User: The target is the CheW protein from Synergistales.

Target sequence: MTSLNSKSNEAQRPSGDGSKSYKIIIFELGDQTFAVDVTLVREILKFQETRPVPHTPPSFLGVCTIRGEVIPVIDLGTFLKIRSEVPLKEKKLIILDLEGQLKVALAVDSVRRIYEITEDQLDFSLKETFLGEHLACIVKQEGENVLLPDFEKIIKAFKLENLELSQKAFDEAAL

Starting binder sequence: NKFEELLEILEFLFYIFGSNEEVRKQLKEIMKEIKENIDEDNPEEFQKIIKKIQKFFEKLKKQQ

This is the structural model for those sequences.
Amino acid sequence: MTSLNSKSNEAQRPSGDGSKSYKIIIFELGDQTFAVDVTLVREILKFQETRPVPHTPPSFLGVCTIRGEVIPVIDLGTFLKIRSEVPLKEKKLIILDLEGQLKVALAVDSVRRIYEITEDQLDFSLKETFLGEHLACIVKQEGENVLLPDFEKIIKAFKLENLELSQKAFDEAAL
Amino acid sequence: NKFEELLEILEFLFYIFGSNEEVRKQLKEIMKEIKENIDEDNPEEFQKIIKKIQKFFEKLKKQQ
């Protein structure tokens, strides 16, 4: 089954007639509205306390254990530099199941219901957004432009930035 | 102590890169070596561990 992320990674506009549909979950970070393809979502939970890891960026909240699995928790708003007034205890966790059997939890401000959308609501036009190359497309939903990120690229960028920071910390420790 | 700081940083990498079995194995081996030296003030062993971790970082970056 082709997900919305897979379509964007193929770098092709859908030739579709608008008959193909997708299920998305809309969530919020501050004043920004986002979507995620349901096929990437393992589950949605209330926020759970994390075990923090020292020397990590503020966007890494630490880890939590969900049904026997230790899962990293990422404050997506902080990573994307979006201000939020929602306290951590009130946030929701979206557990993503990514390529390579990677599971991550995204802490978000709120989660709306599941929406069914059609291919003609997808806008693959290049737009300058703060997501840049990490934007998969925009979903046009009843007068609202909902950002659909390429979560594989976002998590890869998160991992690479943190690898660079960790390497710097180790280089300093070597002195 | 410095070994504790190294261990904490490696735990972060374990959680975000550990879905790869080869990376997980390498990280566990390095973390074990740190734990075996955590109560010792041994600058030479500390430097050996640091260089091993730096080579690991370089290898991991090339795989990305």

All structures and binding outcomes here come from computation, not measurement.

What does L6F do in the first round?

Expert: It is predicted to stabilize the complex greatly. Leu6, in the binder's first helix, touches only the target's Phe170, while Phe6 also covers Ala173 and Ala174. A broad ring probably suits the flat surface these small alanines leave. The binder's Lys2 also gains a hydrogen bond to the backbone of target Leu175, and its Glu5 reaches target Ala173. The L6F design becomes the incumbent.

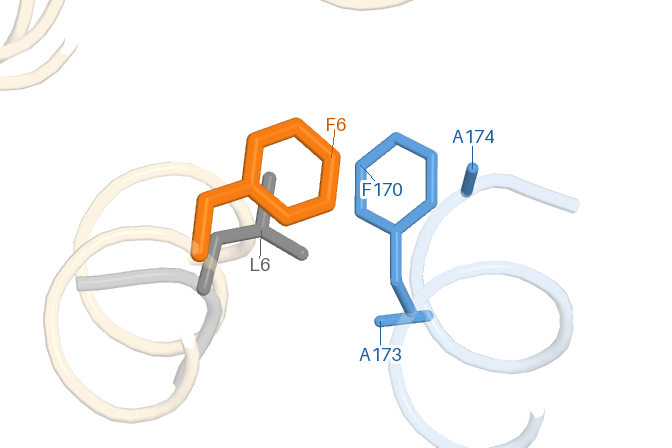
L6F beside target Phe170, Ala173 and Ala174, with the old side chain gray, the new one orange and target residues blue. In every panel, a dashed line is a polar contact in that particular model; the discussion ignores those that don't recur across predictions.

User: What about I9V, a turn along that helix?

Expert: This is expected to hurt badly. Ile9 lies against the target's Ser166, Ala169 and Phe170. The shorter valine keeps Phe170 and picks up Pro54 but loses the other two, and the new contacts from the first round disappear. Isoleucine's extra carbon may help seat the binder against the target helix. The incumbent stays.

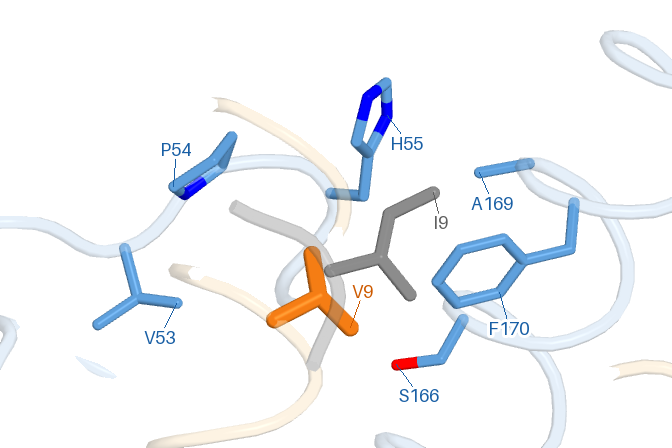
I9V with target Pro54, Ser166, Ala169 and Phe170.

User: And S19Q?

Expert: The replacement is predicted to be neutral. Ser19, in the loop after the binder's first helix, touches the target's Leu102. Glutamine keeps that contact and reaches target Lys103, hydrogen bonding to its backbone. A bond at the edge of the site may do little more than replace one to water. Ser19 is retained.

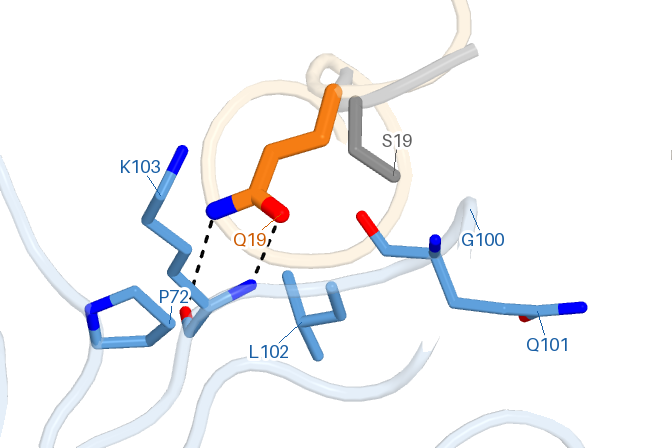
S19Q near target Leu102 and Lys103.

User: How does E11D fare?

Expert: It is predicted to be deleterious. Glu11, in the first helix, forms a salt bridge with the target's Arg51, whereas Asp11 makes no lasting contact with the target. The charge is the same, so the likely problem is reach: aspartate is one carbon shorter. Glu11 stays.

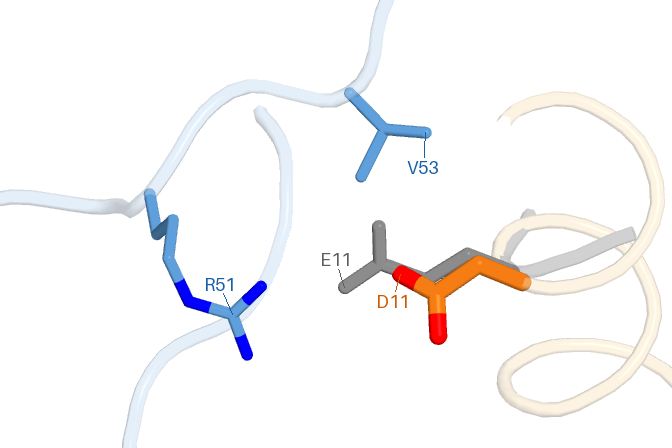
E11D with target Arg51 and Val53.

User: What happens with the same replacement nearby, E8D?

Expert: Little change in binding is expected. Glu8 rests against the target's Pro54 and His55 and hydrogen bonds to the histidine, while aspartate keeps only Pro54. That hydrogen bond therefore seems less important than the salt bridge to target Arg51. The incumbent is unchanged.

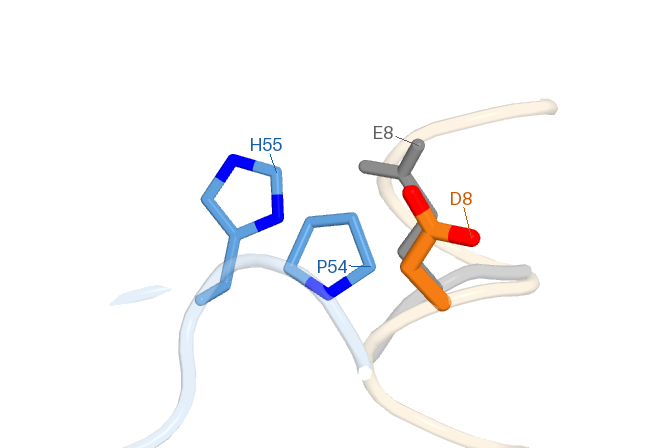
E8D beside target Pro54 and His55.

User: What comes of F12I+Y15N+L60H?

Expert: Together they are predicted to destabilize the complex severely, and the binder cannot be placed with confidence. In the incumbent's first helix, Phe12 touches the target's Thr56, Pro57, Phe60 and Asn162, and Tyr15 hydrogen bonds to target Arg51 while covering Val53, Val63 and Val70. Leu60, in the third helix, meets target Leu163. Losing so much nonpolar surface is a plausible cause, but no single replacement can be blamed. None is kept.

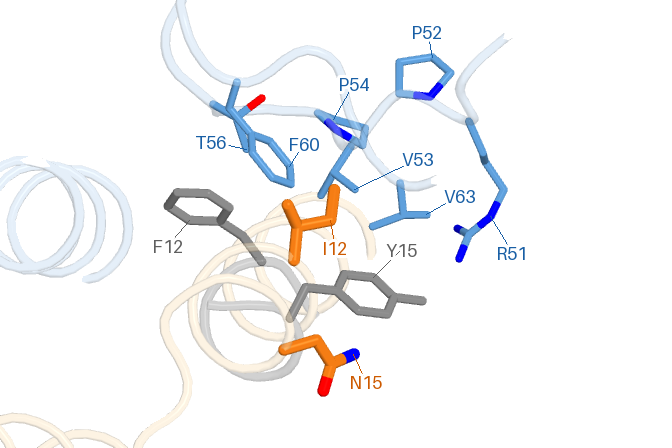
F12I and Y15N laid onto the earlier design's pose, near target Arg51, Val53, Thr56, Phe60 and Val63.

User: What is the prediction for F17M?

Expert: It is expected to hurt a great deal. Phe17, late in the first helix, sits against the target's Lys159 and Leu163. Methionine only grazes Lys159, and the contacts of binder Lys2 with target Leu175 and binder Phe6 with target Ala174 vanish too. A rigid ring probably fills this space better than a flexible chain. Phe17 remains.

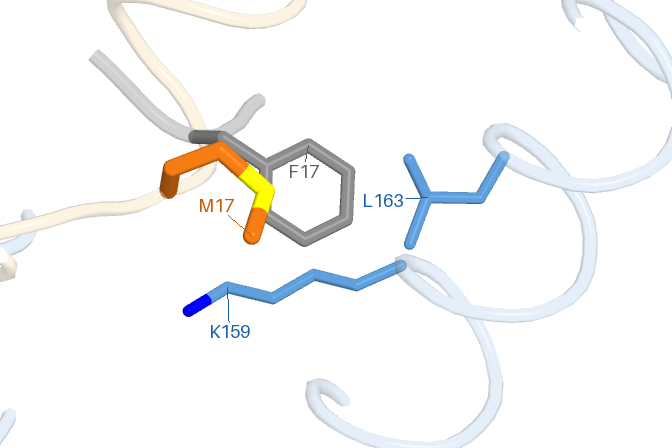
F17M with target Lys159 and Leu163.

User: And E5T+I9V+D41K?

Expert: The combination is predicted to be deleterious. In the first helix, Thr5 touches the target's His55 and Ala173 just as Glu5 does, while Val9 holds Ser166 but loses Ala169 and Phe170. Binder position 41, in a loop, stays clear of the target with either residue. Val9 is the likeliest cause, given its result alone, though the contacts do not explain why the setback is smaller here. The incumbent stands.

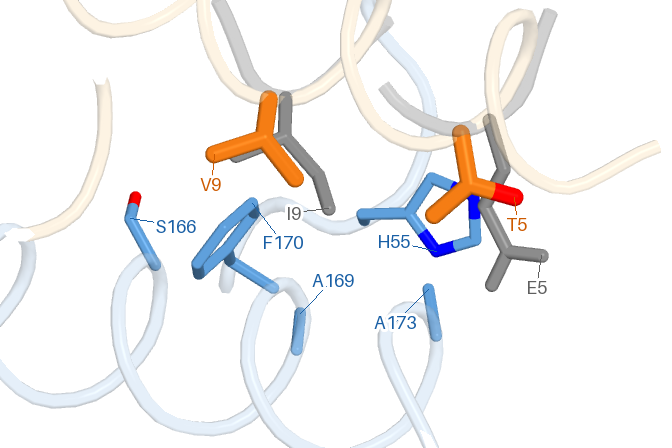
E5T and I9V with target His55, Ser166, Ala169, Phe170 and Ala173.

User: How about E11Q+L13E+K61N?

Expert: This set is predicted to destabilize the complex greatly, leaving no reliable binding arrangement. In the incumbent, Glu11 pairs with the target's Arg51, neighboring Leu13 touches target Ser166, and Lys61 in the third helix contacts target Leu163 and hydrogen bonds to Gln167. The replacements remove a salt bridge's charge, put an acid where a nonpolar residue sits and shorten the lysine. Any of these could contribute, and all are dropped.

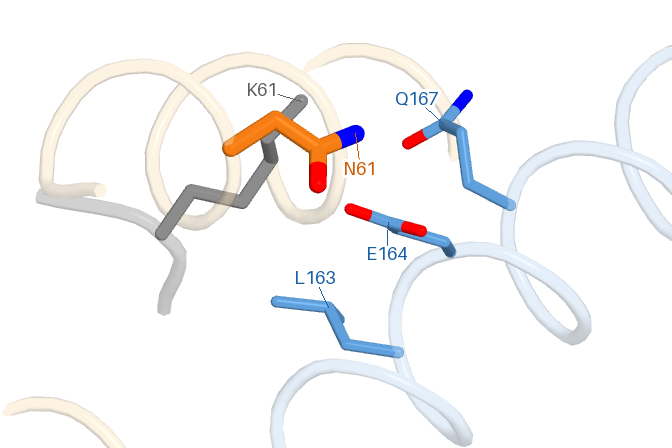
K61N near target Leu163, Glu164 and Gln167.

User: What does I9F do?

Expert: It is expected to hurt substantially. Of Ile9's target partners, Phe9 keeps Ser166 and loses Ala169 and Phe170. Hydrogen bonds appear elsewhere, including one from binder Gln54 to target Asp171, but they do not compensate. Since both a smaller and a larger side chain fare poorly, this spot seems to need a close fit in shape. Ile9 stays.

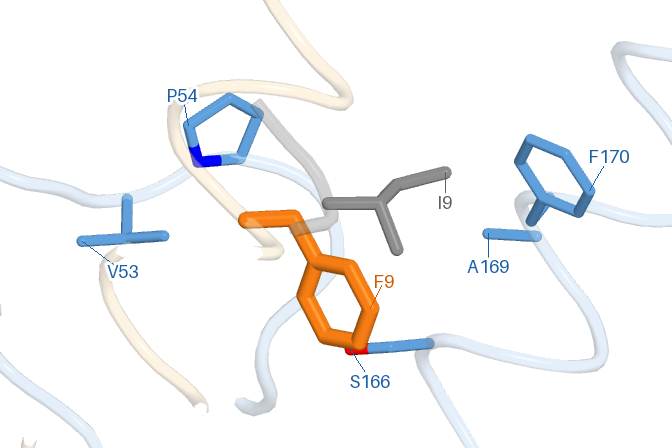
I9F with target Ser166, Ala169 and Phe170.

User: And I16W?

Expert: A deleterious effect is predicted. Ile16, in the first helix, touches the target's Phe60, Phe158 and Lys159. Tryptophan keeps these and adds Pro72, Ile74 and Val104, but binder Glu8 loses target His55 and binder Ser19 loses target Leu102. The bulky ring may nudge its neighbors out of place, so broader contact need not mean a better fit. Ile16 is retained.

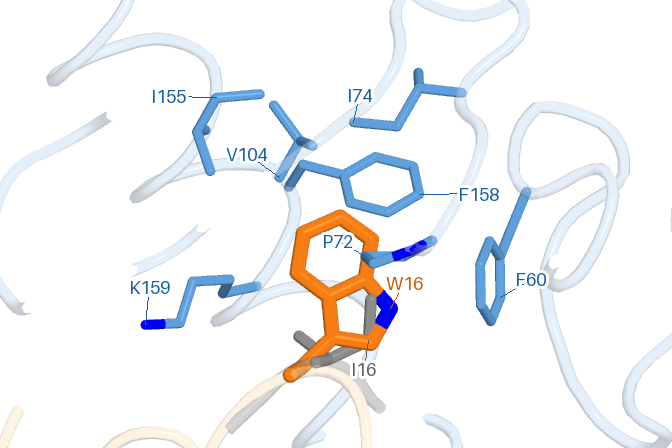
I16W among target Phe60, Pro72, Ile74, Val104, Phe158 and Lys159.

User: What about F6N?

Expert: It is predicted to destabilize the complex. Asn6 still touches the target's Phe170 and Ala173, loses Ala174, and hydrogen bonds to His55 and the backbone of Ala169. The binder shifts position, and its Lys2 lets go of target Leu175. The polar bonds apparently cannot make up for the ring's coverage, so Phe6 stays.

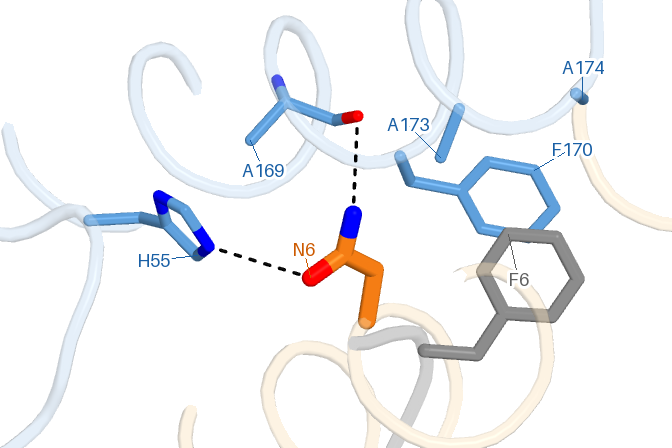
F6N with target His55, Ala169, Phe170, Ala173 and Ala174.

User: How does K2W turn out?

Expert: It is predicted to be strongly deleterious. Lys2, at the start of the first helix, hydrogen bonds to the backbone of Leu175, the target's last residue. Tryptophan lies against target Ala173 instead, while binder Glu5 loses that alanine and binder Phe6 loses target Ala174. Lysine's long, positively charged side chain may suit the chain end, where a large ring could crowd its neighbors. Lys2 remains.

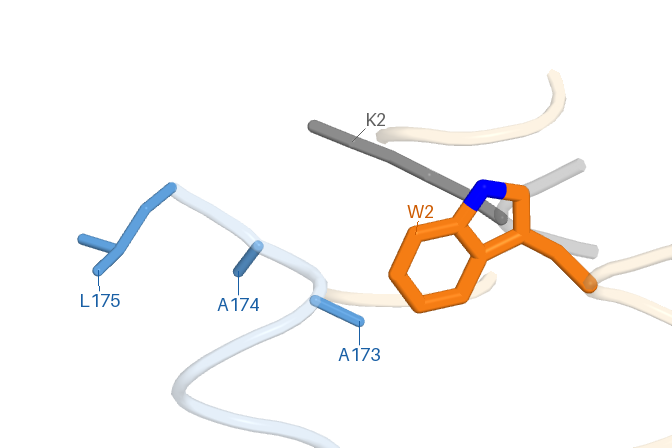
K2W near target Ala173, Ala174 and Leu175.

User: And F6M?

Expert: This is expected to hurt considerably. Like the original leucine, methionine reaches only the target's Phe170, giving up Ala173 and Ala174, and binder Lys2 again loses its bond to target Leu175. Being nonpolar seems insufficient here: of the residues tried, only phenylalanine spans the whole patch. The contacts leave unclear why methionine fares worse than asparagine. The incumbent holds.

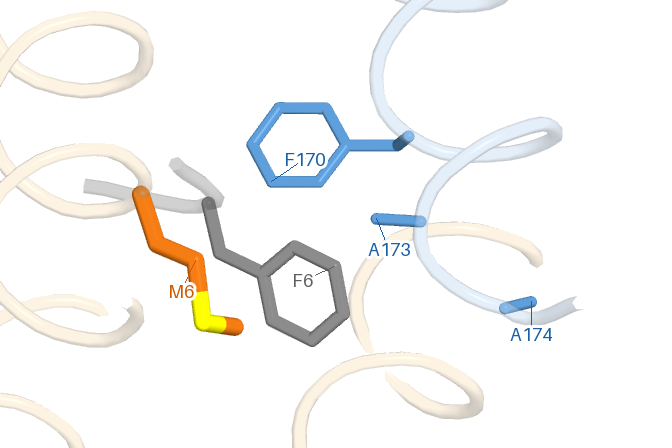
F6M with target Phe170, Ala173 and Ala174.

User: What does E5V do?

Expert: It is expected to help. Glu5, in the first helix, touches the target's His55 and Ala173, and valine keeps only Ala173. No contact is gained, so the contacts alone do not explain the result. One possibility is that a small nonpolar group sits beside alanine more easily than a charged one that prefers water. The design with L6F+E5V becomes the incumbent.

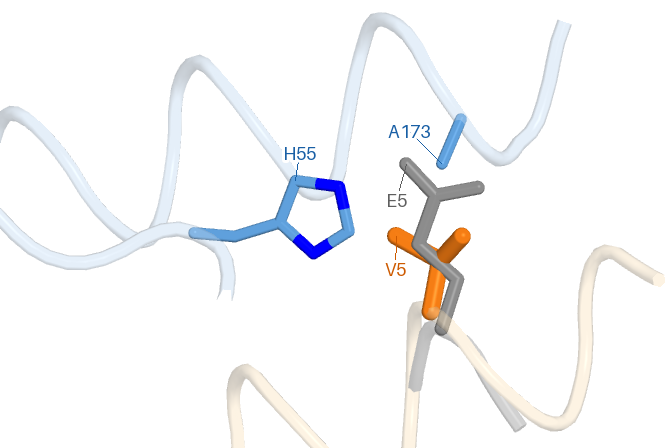
E5V beside target His55 and Ala173.

User: What about F12V+Q26M+Q47E?

Expert: The combination is predicted to be beneficial. Val12 keeps the target's Thr56 and gains Val53, giving up Phe12's contacts with Pro57, Phe60 and Asn162. Binder positions 26 and 47, in the second and third helices, have no consistent target contact before or after. Binder Ile9 gains target His55 and binder Ile16 gains target Pro72, while binder Ser19 loses target Leu102 and binder Lys61 loses target Leu163 and a salt bridge to Glu164. A smaller residue at 12 may let the helix settle differently, but the benefit cannot be assigned to one replacement. All three enter the incumbent.

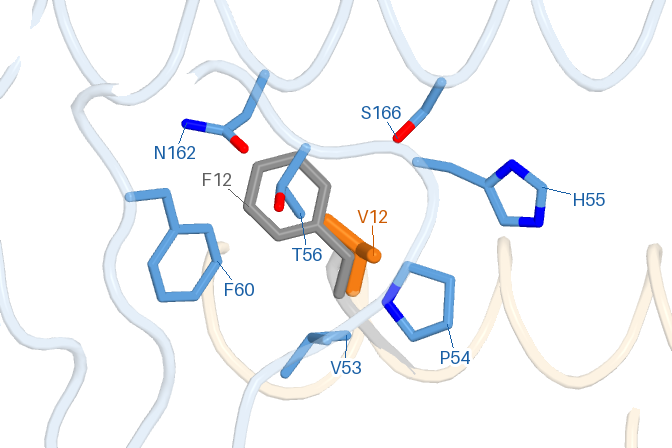
F12V with target Val53, Thr56, Phe60 and Asn162.

User: Which design is best overall, and what does this target want from a binder?

Expert: The best carries E5V+L6F+F12V+Q26M+Q47E. It is predicted to bind far better than the start, with a confidently modelled interface.

Final sequence: NKFEVFLEILEVLFYIFGSNEEVRKMLKEIMKEIKENIDEDNPEEFEKIIKKIQKFFEKLKKQQ

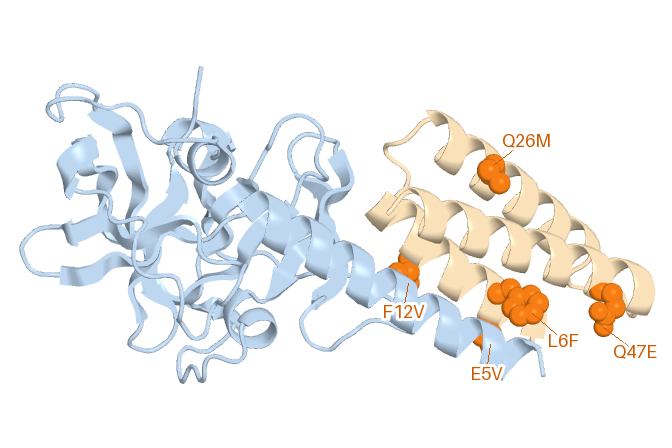
The final complex, with the target pale blue, the binder pale orange and side chains that differ from the start as orange spheres.

The predictions favor a closely fitted, mostly nonpolar face on the binder's first helix. They favor phenylalanine at 6, across target Phe170, Ala173 and Ala174; isoleucine at 9, against target Ser166, Ala169 and Phe170; and phenylalanine at 17, by target Lys159 and Leu163. Valine is preferred to glutamate at 5, and isoleucine to tryptophan at 16. Valine suits position 12, at least alongside Met26 and Glu47.

Among polar contacts, the predictions favor side chains with reach: binder Glu11 to target Arg51, and binder Lys2 to the backbone of target Leu175. Binder positions 8 and 19 tolerate the replacements tried. The binder's Tyr15 and its third-helix Ile50, Ile53, Gln54, Phe57, Leu60 and Lys61 also line the interface, though none is tested alone.

The predictions argue against shrinking or enlarging Ile9, removing the rings at 6 and 17, shortening Glu11, and placing tryptophan at 2 or 16. They also disfavor trading a good nonpolar fit for extra hydrogen bonds.